# Fitting a helical minibinder to holo-ACP synthase

The starting design is a 63-residue minibinder with three helices. It lays the second and third against a helical surface of its target, holo-ACP synthase from Limnobacter.

Target sequence: RRHSHNEGKNGDFPSSGLAASLIGPRMLRGVGCDLVSVPRIAKALEQGGARFIARILTPLECAEYERRSAQSQKRGLSFLASRFAVKEAFSKALGTGVGGDFSFQDLSVLNDEKGAPRLVYSDRLNQWVQQHSAVVKISLSDEEDMAMGMVVIDTAINN

Starting binder sequence: PPEIPKFKTEEEARAFFREMRRYYSAMELIDQLREAYANDDDDDEDDVDFVDLFFIIKELNNE

Predicted structure:
Amino acid sequence: RRHSHNEGKNGDFPSSGLAASLIGPRMLRGVGCDLVSVPRIAKALEQGGARFIARILTPLECAEYERRSAQSQKRGLSFLASRFAVKEAFSKALGTGVGGDFSFQDLSVLNDEKGAPRLVYSDRLNQWVQQHSAVVKISLSDEEDMAMGMVVIDTAINN
Amino acid sequence: PPEIPKFKTEEEARAFFREMRRYYSAMELIDQLREAYANDDDDDEDDVDFVDLFFIIKELNNE
């Protein structure tokens, strides 16, 4: 949500429409979680190769995957597995609500400078988010042989 | 799980796995798929491949 208003200099940007969208009643749209075996992802990657990666990661994420893989195979695999888990969780939280099905290419999950998740949406997913005034919260965790993603989505009721 | 055949279309694969998920978990089906395609020397580039089938199974598991 943007709040870069200049104090009283001119009319607000369209961003005030987003603030107005959040005023009415809201609902919990969905919750999703997914738990993924890193060794099982590794075996699938071994079999599927680059096409397997391309089905999970967006081009933005592929750049980060390569950077982490250069540090170690384990770091690359953990990144791949965690993004698989959170995108599965996102799909579950959405259900059938996006025109057509949710694609893993609709979502990039990166990190900001503090390491917190930073989401980048495709144009069509961003349109859905704006239409429903959706608020998306995610959590990622990985431990040795497992990765987990959790997604919570709420929306405005009249959408 | 039963032996996984080769599929010419994703539609055929979805029909097969939709039926199989009634009896087997996604994990079991993926394990069987990986074994079935481990030494896949199928040169028919038009067949549905391992990656396609992996994600078909996962999609059906989310339904």

Every structure here is a computed model of the complex, and every binding outcome is a prediction drawn from such models, not a measurement.

Helix 3 supplies the hydrophobic centre of the interface. Its F50, V51, F54 and F55 cover a patch formed by target A44, Q47, G48, R51, F52, R55, I56 and F84. Alongside, binder D49 forms a salt bridge with target R51, and binder D52 pairs with target R51 and R55. Farther down the helix, K58 rests on target F84, while N62 hydrogen-bonds to target E88 and lies against target K92.

On helix 2, M27 and D31 meet target R40, R34 lies against target K43, and Y37 has a backbone hydrogen bond with target Q47. Each variant is built on the best design so far, the template, and compared with it. Swap positions always refer to the binder.

## Helix 3 and the loop leading into it

With F to M at position 54, predicted binding weakens. The phenylalanine sits in the middle of helix 3 and reaches target A44, F52 and F84, whereas methionine keeps only target F52. Methionine is hydrophobic too, but a slim, flexible chain probably cannot span this patch as a broad ring does. The template keeps F54.

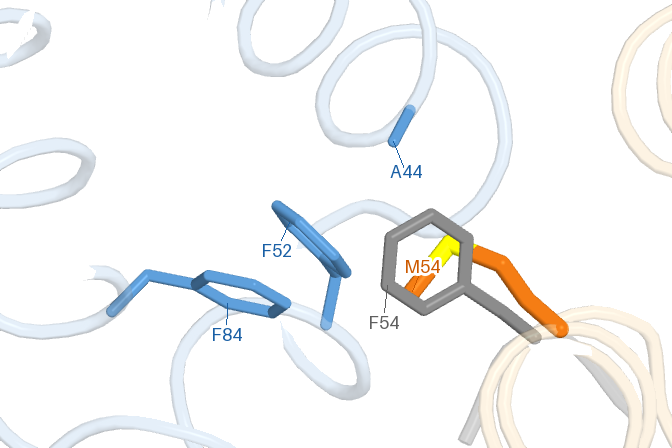
F to M at position 54, with the old side chain in gray, the new one in orange, and target A44, F52 and F84 in blue. In every panel, a dashed line is a polar contact in that particular model; the text counts only contacts that most of the models share.

So, the variant with D to W at position 49 versus the template: it is predicted to bind far more weakly. D49 sits in the loop just before helix 3, and tryptophan cannot replace its salt bridge with target R51. The variant has no reliable placement on the target, so the lost charge pairing is a plausible cause, but what the new ring does is unknown. D49 stays.

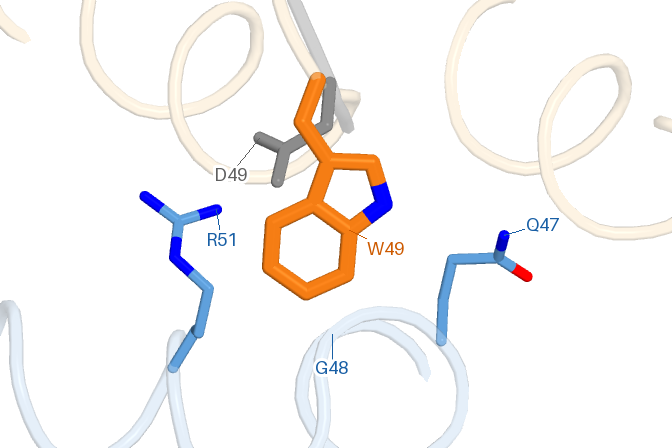
D to W at position 49, with the variant laid onto the template's pose beside target Q47, G48 and R51.

The swap is F to V at position 50, and in the prediction it underperforms the template by a wide margin. At the start of helix 3, F50 lies across target A44, Q47 and G48, where the small alanine and glycine leave room for a ring. Valine has less reach and suits a helix less well. Either could matter, though the modelled complex is too uncertain to say, and F50 is retained.

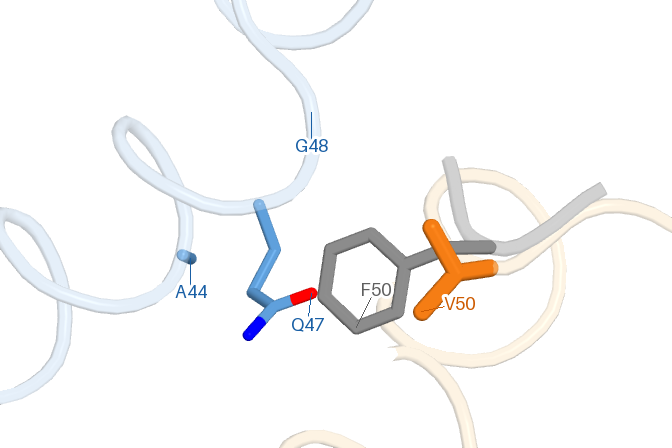
F to V at position 50, shown with target A44, Q47 and G48.

## The periphery of the interface

Swap R to L at position 21 and the design ends up a stronger binder in the prediction. This position is on helix 1, and neither side chain keeps up any contact with the target, so the interface does not explain the gain. Leucine might help the binder's own fold, or shedding a positive charge might suit an arginine-rich site. L21 becomes part of the template.

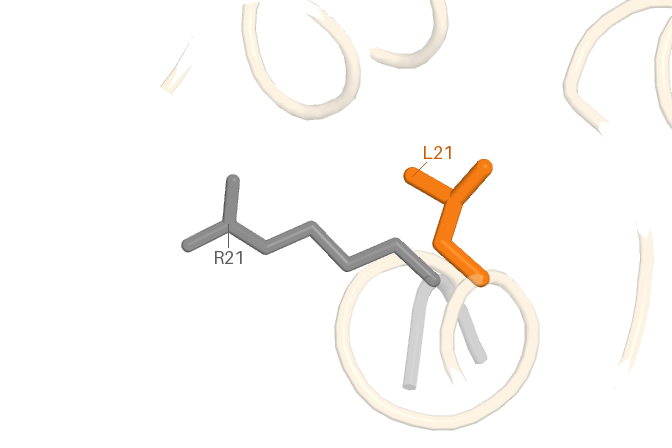
R to L at position 21, with no target residue near enough to be drawn.

Predicted binding under D to I at position 40 is preserved. Neither residue engages the target consistently from this spot, in the loop between helices 2 and 3. Elsewhere, binder V51 loses touch with target R55, at no evident cost. This loop charge seems dispensable, but removing it gains nothing, and the template keeps D40.

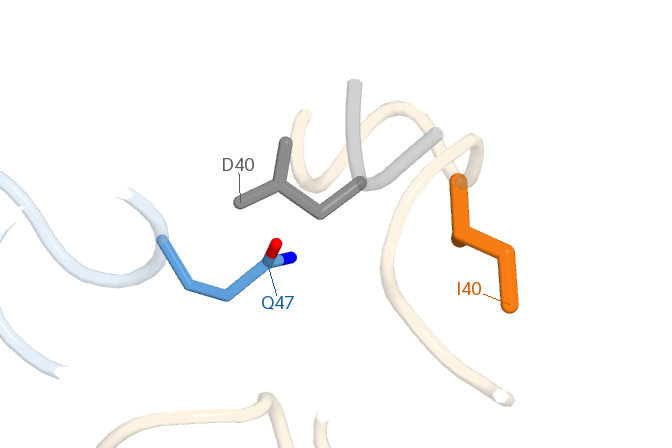
D to I at position 40, shown with target Q47.

With A to E at position 38, predicted binding weakens sharply. A38, on helix 2, only grazes target Q47, so there is little direct contact to lose, and the variant settles into no dependable pose that would explain the drop. One possibility is that another carboxylate is unwelcome beside the binder's very acidic loop, at least in this template. The swap is dropped.

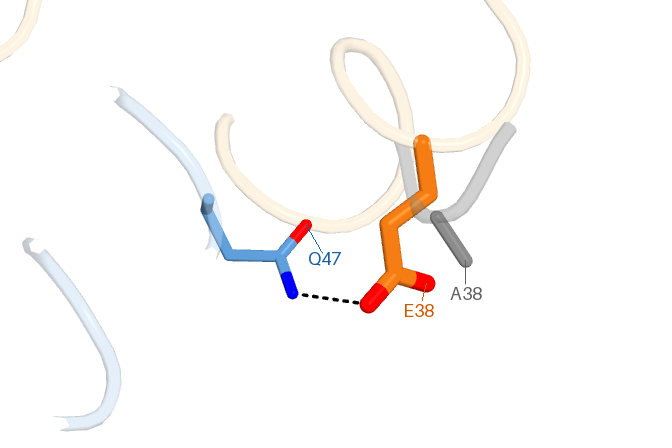
A to E at position 38, shown with target Q47.

## The hydrophobic face of helix 3

The variant with F to Y at position 55, set against the template, is predicted to bind far more weakly. In this template F55 nestles among target F52, R55, I56, F84 and F104. Tyrosine adds only a hydroxyl, but that group needs both space and a hydrogen-bond partner, and a largely nonpolar pocket may offer neither. This is an inference, since the variant cannot be placed with confidence. F55 stays.

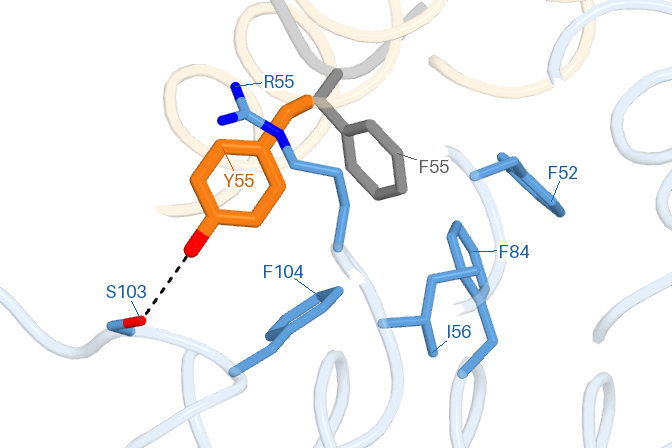
F to Y at position 55, among target F52, R55, I56, F84, S103 and F104.

For V to I at position 51, the computed standing is far below the template. V51 fits against target G48, R51, F52 and R55. Contact with a glycine implies a close approach to the target's backbone, so even one extra carbon may be too much, although there is no trustworthy pose in which to look for a clash. The template keeps valine.

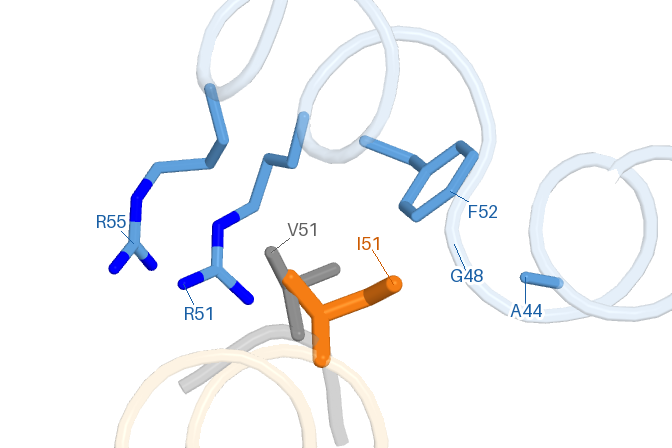
V to I at position 51, among target A44, G48, R51, F52 and R55.

Swap F to W at position 50 and the binder ends up weaker in the model. Tryptophan covers the same target residues as phenylalanine, A44, Q47 and G48, but binder F54, a turn along the helix, loses its contact with target A44. The larger ring seems to be accommodated at its neighbour's expense, and it is not carried forward.

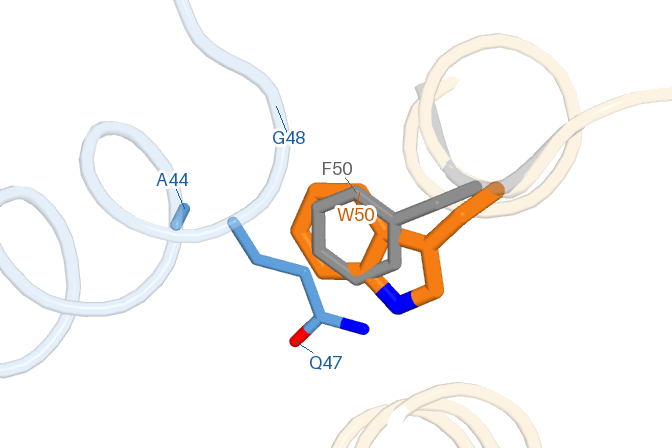
F to W at position 50, shown with target A44, Q47 and G48.

## Helix 2 and the neighbouring aromatic pocket

Modelled binding under R to L at position 34 is improved. The arginine lies against target K43, holding its positive charge close to both that lysine and target R40. Leucine keeps the contact with target K43 and extends to target A44. Nearby, binder I30 now meets target R40, and binder Y37 trades its backbone hydrogen bond with target Q47 for packing against it. Relief of repulsion and better nonpolar contact probably both contribute. L34 joins L21 in the template.

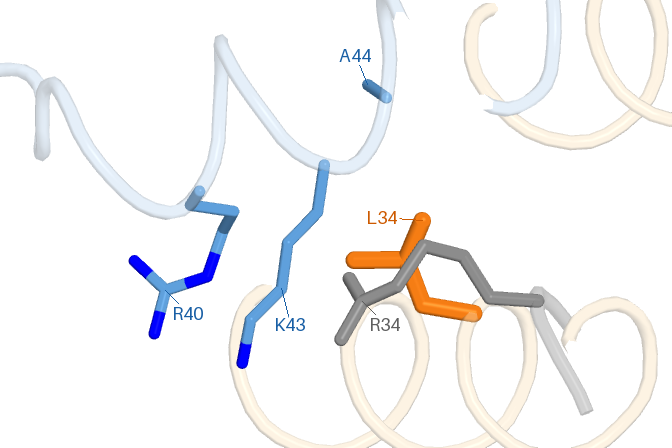
R to L at position 34, shown with target R40, K43 and A44.

With F to L at position 55, computed binding falls steeply. Phenylalanine touches target F52, R55, I56 and F84, and of these leucine reaches only the arginine. Binder L34 also slips off target A44, and the return of the backbone hydrogen bond between binder Y37 and target Q47 does not compensate. The pocket appears to need the reach of a ring as well as its hydrophobicity, so F55 remains.

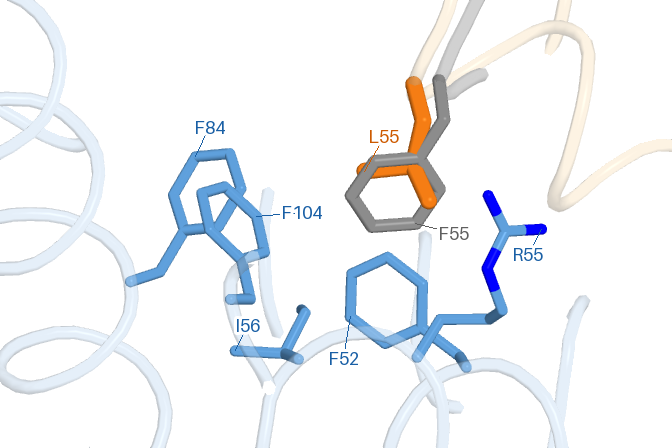
F to L at position 55, among target F52, R55, I56, F84 and F104.

So, D to Y at position 31 versus the template: the variant is expected to bind far more weakly. The aspartate forms a salt bridge with target R40, while tyrosine finds no lasting partner, and binder I30 loses its hold on that same arginine. This suggests that the charge pair anchors the surrounding stretch of helix 2. The template keeps D31.

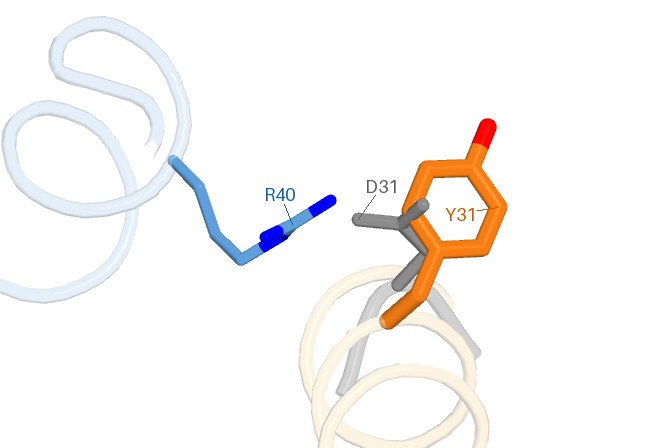
D to Y at position 31, shown with target R40.

The swap is again F to Y at position 55, now alongside L34, and its predicted binding falls far short of the template's. Where phenylalanine sits against target F52, R55, I56 and F84, tyrosine once more leaves the complex poorly defined. Seeing this on both templates strengthens the inference that the pocket itself disfavors the hydroxyl. The template is unchanged.

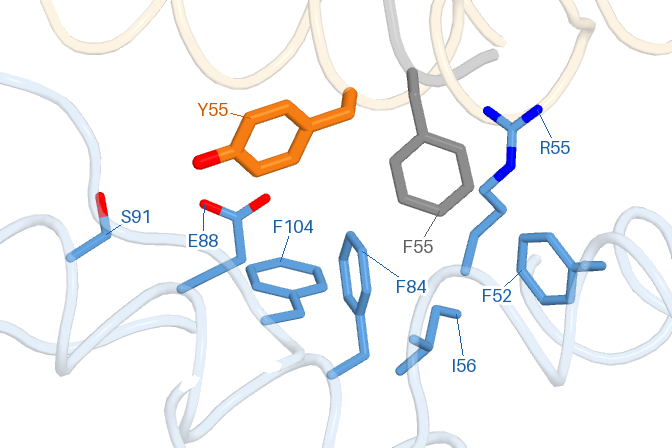
F to Y at position 55, among target F52, R55, I56, F84, E88, S91 and F104.

## Around target Q47 and R51

Swap A to E at position 38 on the L34 template and the variant is predicted to bind much as the template does. Glutamate, like alanine, merely brushes target Q47. The same swap is very costly when position 34, a helical turn away, holds arginine, so its effect depends on the background. A better-seated helix 2 may absorb the change, though the contacts at position 38 do not show why. A38 stays.

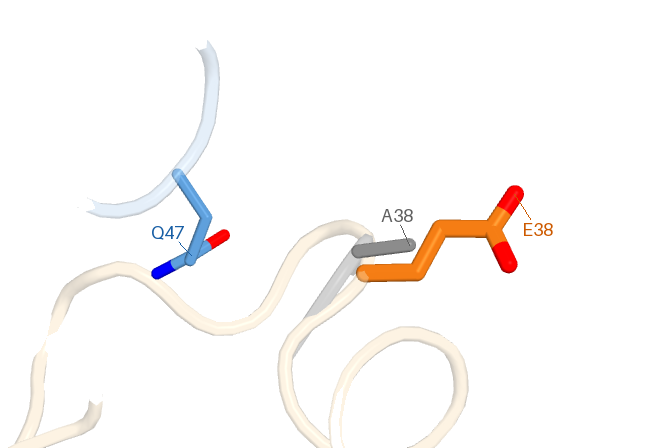
A to E at position 38, beside target Q47.

Predicted binding under D to W at position 49 is impaired on this template too, though less severely than on the starting design. Here the tryptophan can be placed, and it lies against target R51 where aspartate makes a salt bridge. Aromatic rings can pair well with arginine, but at this position a complementary charge seems to be worth more. D49 is kept.

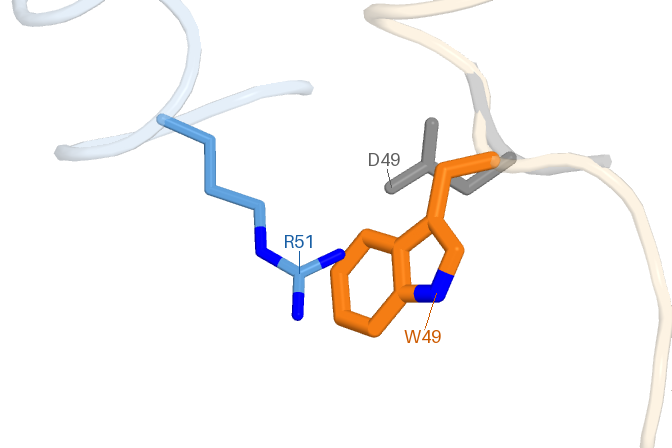
D to W at position 49, shown with target R51.

With F to A at position 50, modelled binding weakens. Alanine gives up the ring's contacts with target A44, Q47 and G48 and makes no stable ones of its own. The penalty is smaller than for valine, but the templates differ, so this does not rank alanine above valine. With smaller and larger replacements both losing ground, phenylalanine looks the best fit of those tried, and it stays.

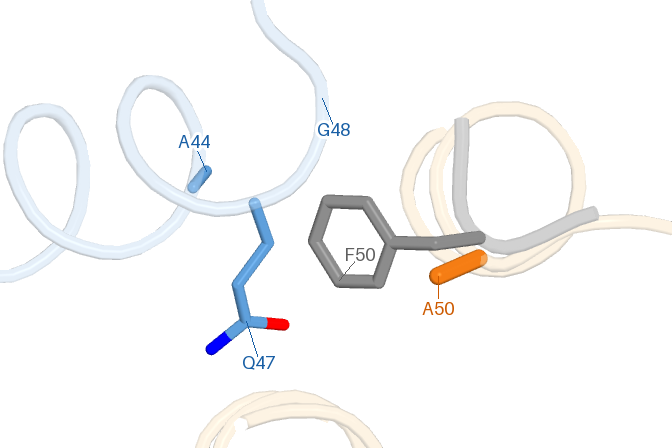
F to A at position 50, shown with target A44, Q47 and G48.

## The edges near target E88 and R40

The variant with K to R at position 58, compared with the template, is predicted to bind about the same. Lysine, late in helix 3, rests on target F84. Arginine keeps that contact, reaches target F104 and E88, and forms a salt bridge with the glutamate. The cost of desolvating and ordering a long charged side chain may cancel what these additions bring. The template keeps K58.

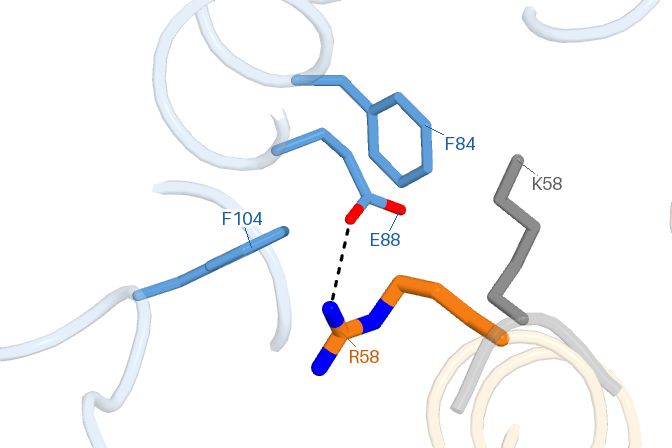
K to R at position 58, shown with target F84, E88 and F104.

For K to Y at position 58, computed binding roughly matches the template's. Tyrosine leans on target F84 as lysine does. Lysine, arginine and tyrosine all offer that ring some surface and all fare alike, which suggests that a positive charge is not required here. Again K58 stays.

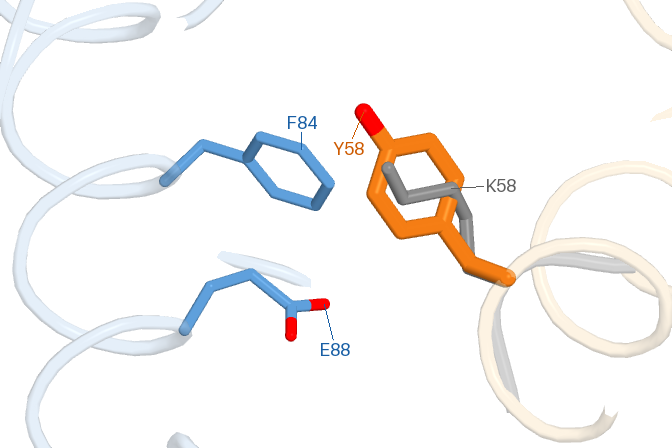
K to Y at position 58, shown with target F84 and E88.

Swap M to E at position 27 and the design ends up a stronger predicted binder. Both side chains lie against target R40 from helix 2, and glutamate forms no salt bridge in the model, so the contacts alone do not account for the gain. A reasonable reading is that it preserves the packing while adding a looser electrostatic attraction to this basic part of the target. E27 is carried forward.

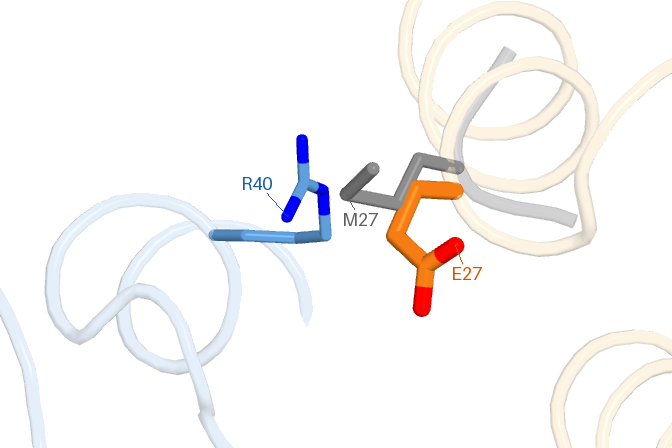
M to E at position 27, shown with target R40.

## The interface as a whole

The best design combines R to L at position 21, M to E at position 27 and R to L at position 34. It is predicted to bind far better than the starting design, and its interface is modelled with confidence.

Final binder sequence: PPEIPKFKTEEEARAFFREMLRYYSAEELIDQLLEAYANDDDDDEDDVDFVDLFFIIKELNNE

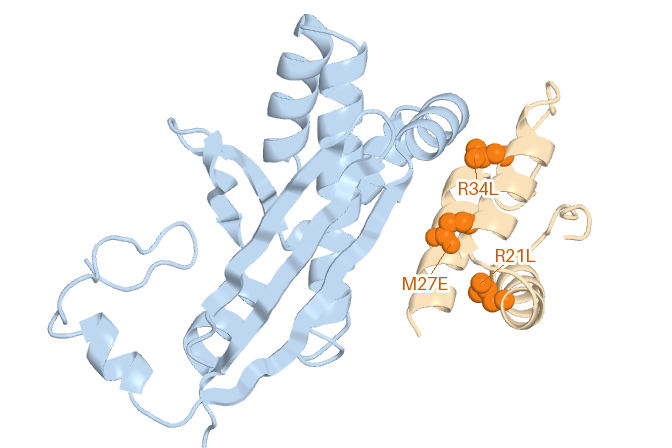
The whole final complex, with the target in pale blue, the binder in pale orange and the side chains that differ from the start as orange spheres.

The predictions favor a closely fitted hydrophobic face on helix 3. That means phenylalanine at position 50 over target A44, Q47 and G48, valine at 51 against target G48, R51 and F52, and phenylalanines at 54 and 55 against target F52 and F84, with the one at 55 also reaching target R55 and I56. Every replacement tried on this face lowers predicted binding, and changes as modest as isoleucine at 51 or tyrosine at 55 are among the most costly.

Around that centre, the predictions favor acidic side chains facing the target's arginines: binder E27 and D31 at target R40, and binder D49 at target R51. Binder D52 also pairs with target R51 and R55, and binder N62 hydrogen-bonds to target E88, although no variant tests either. Leucine is preferred to arginine at position 34, beside target K43 and A44, and for less clear reasons at position 21, away from the interface. Positions 40 and 58 tolerate the swaps tried, while position 38 accepts glutamate only with L34 in place. What the models disfavor is shrinking or enlarging the central hydrophobic side chains, trading the salt-bridging aspartates at 31 and 49 for aromatic rings, and placing a positive charge beside target R40 and K43.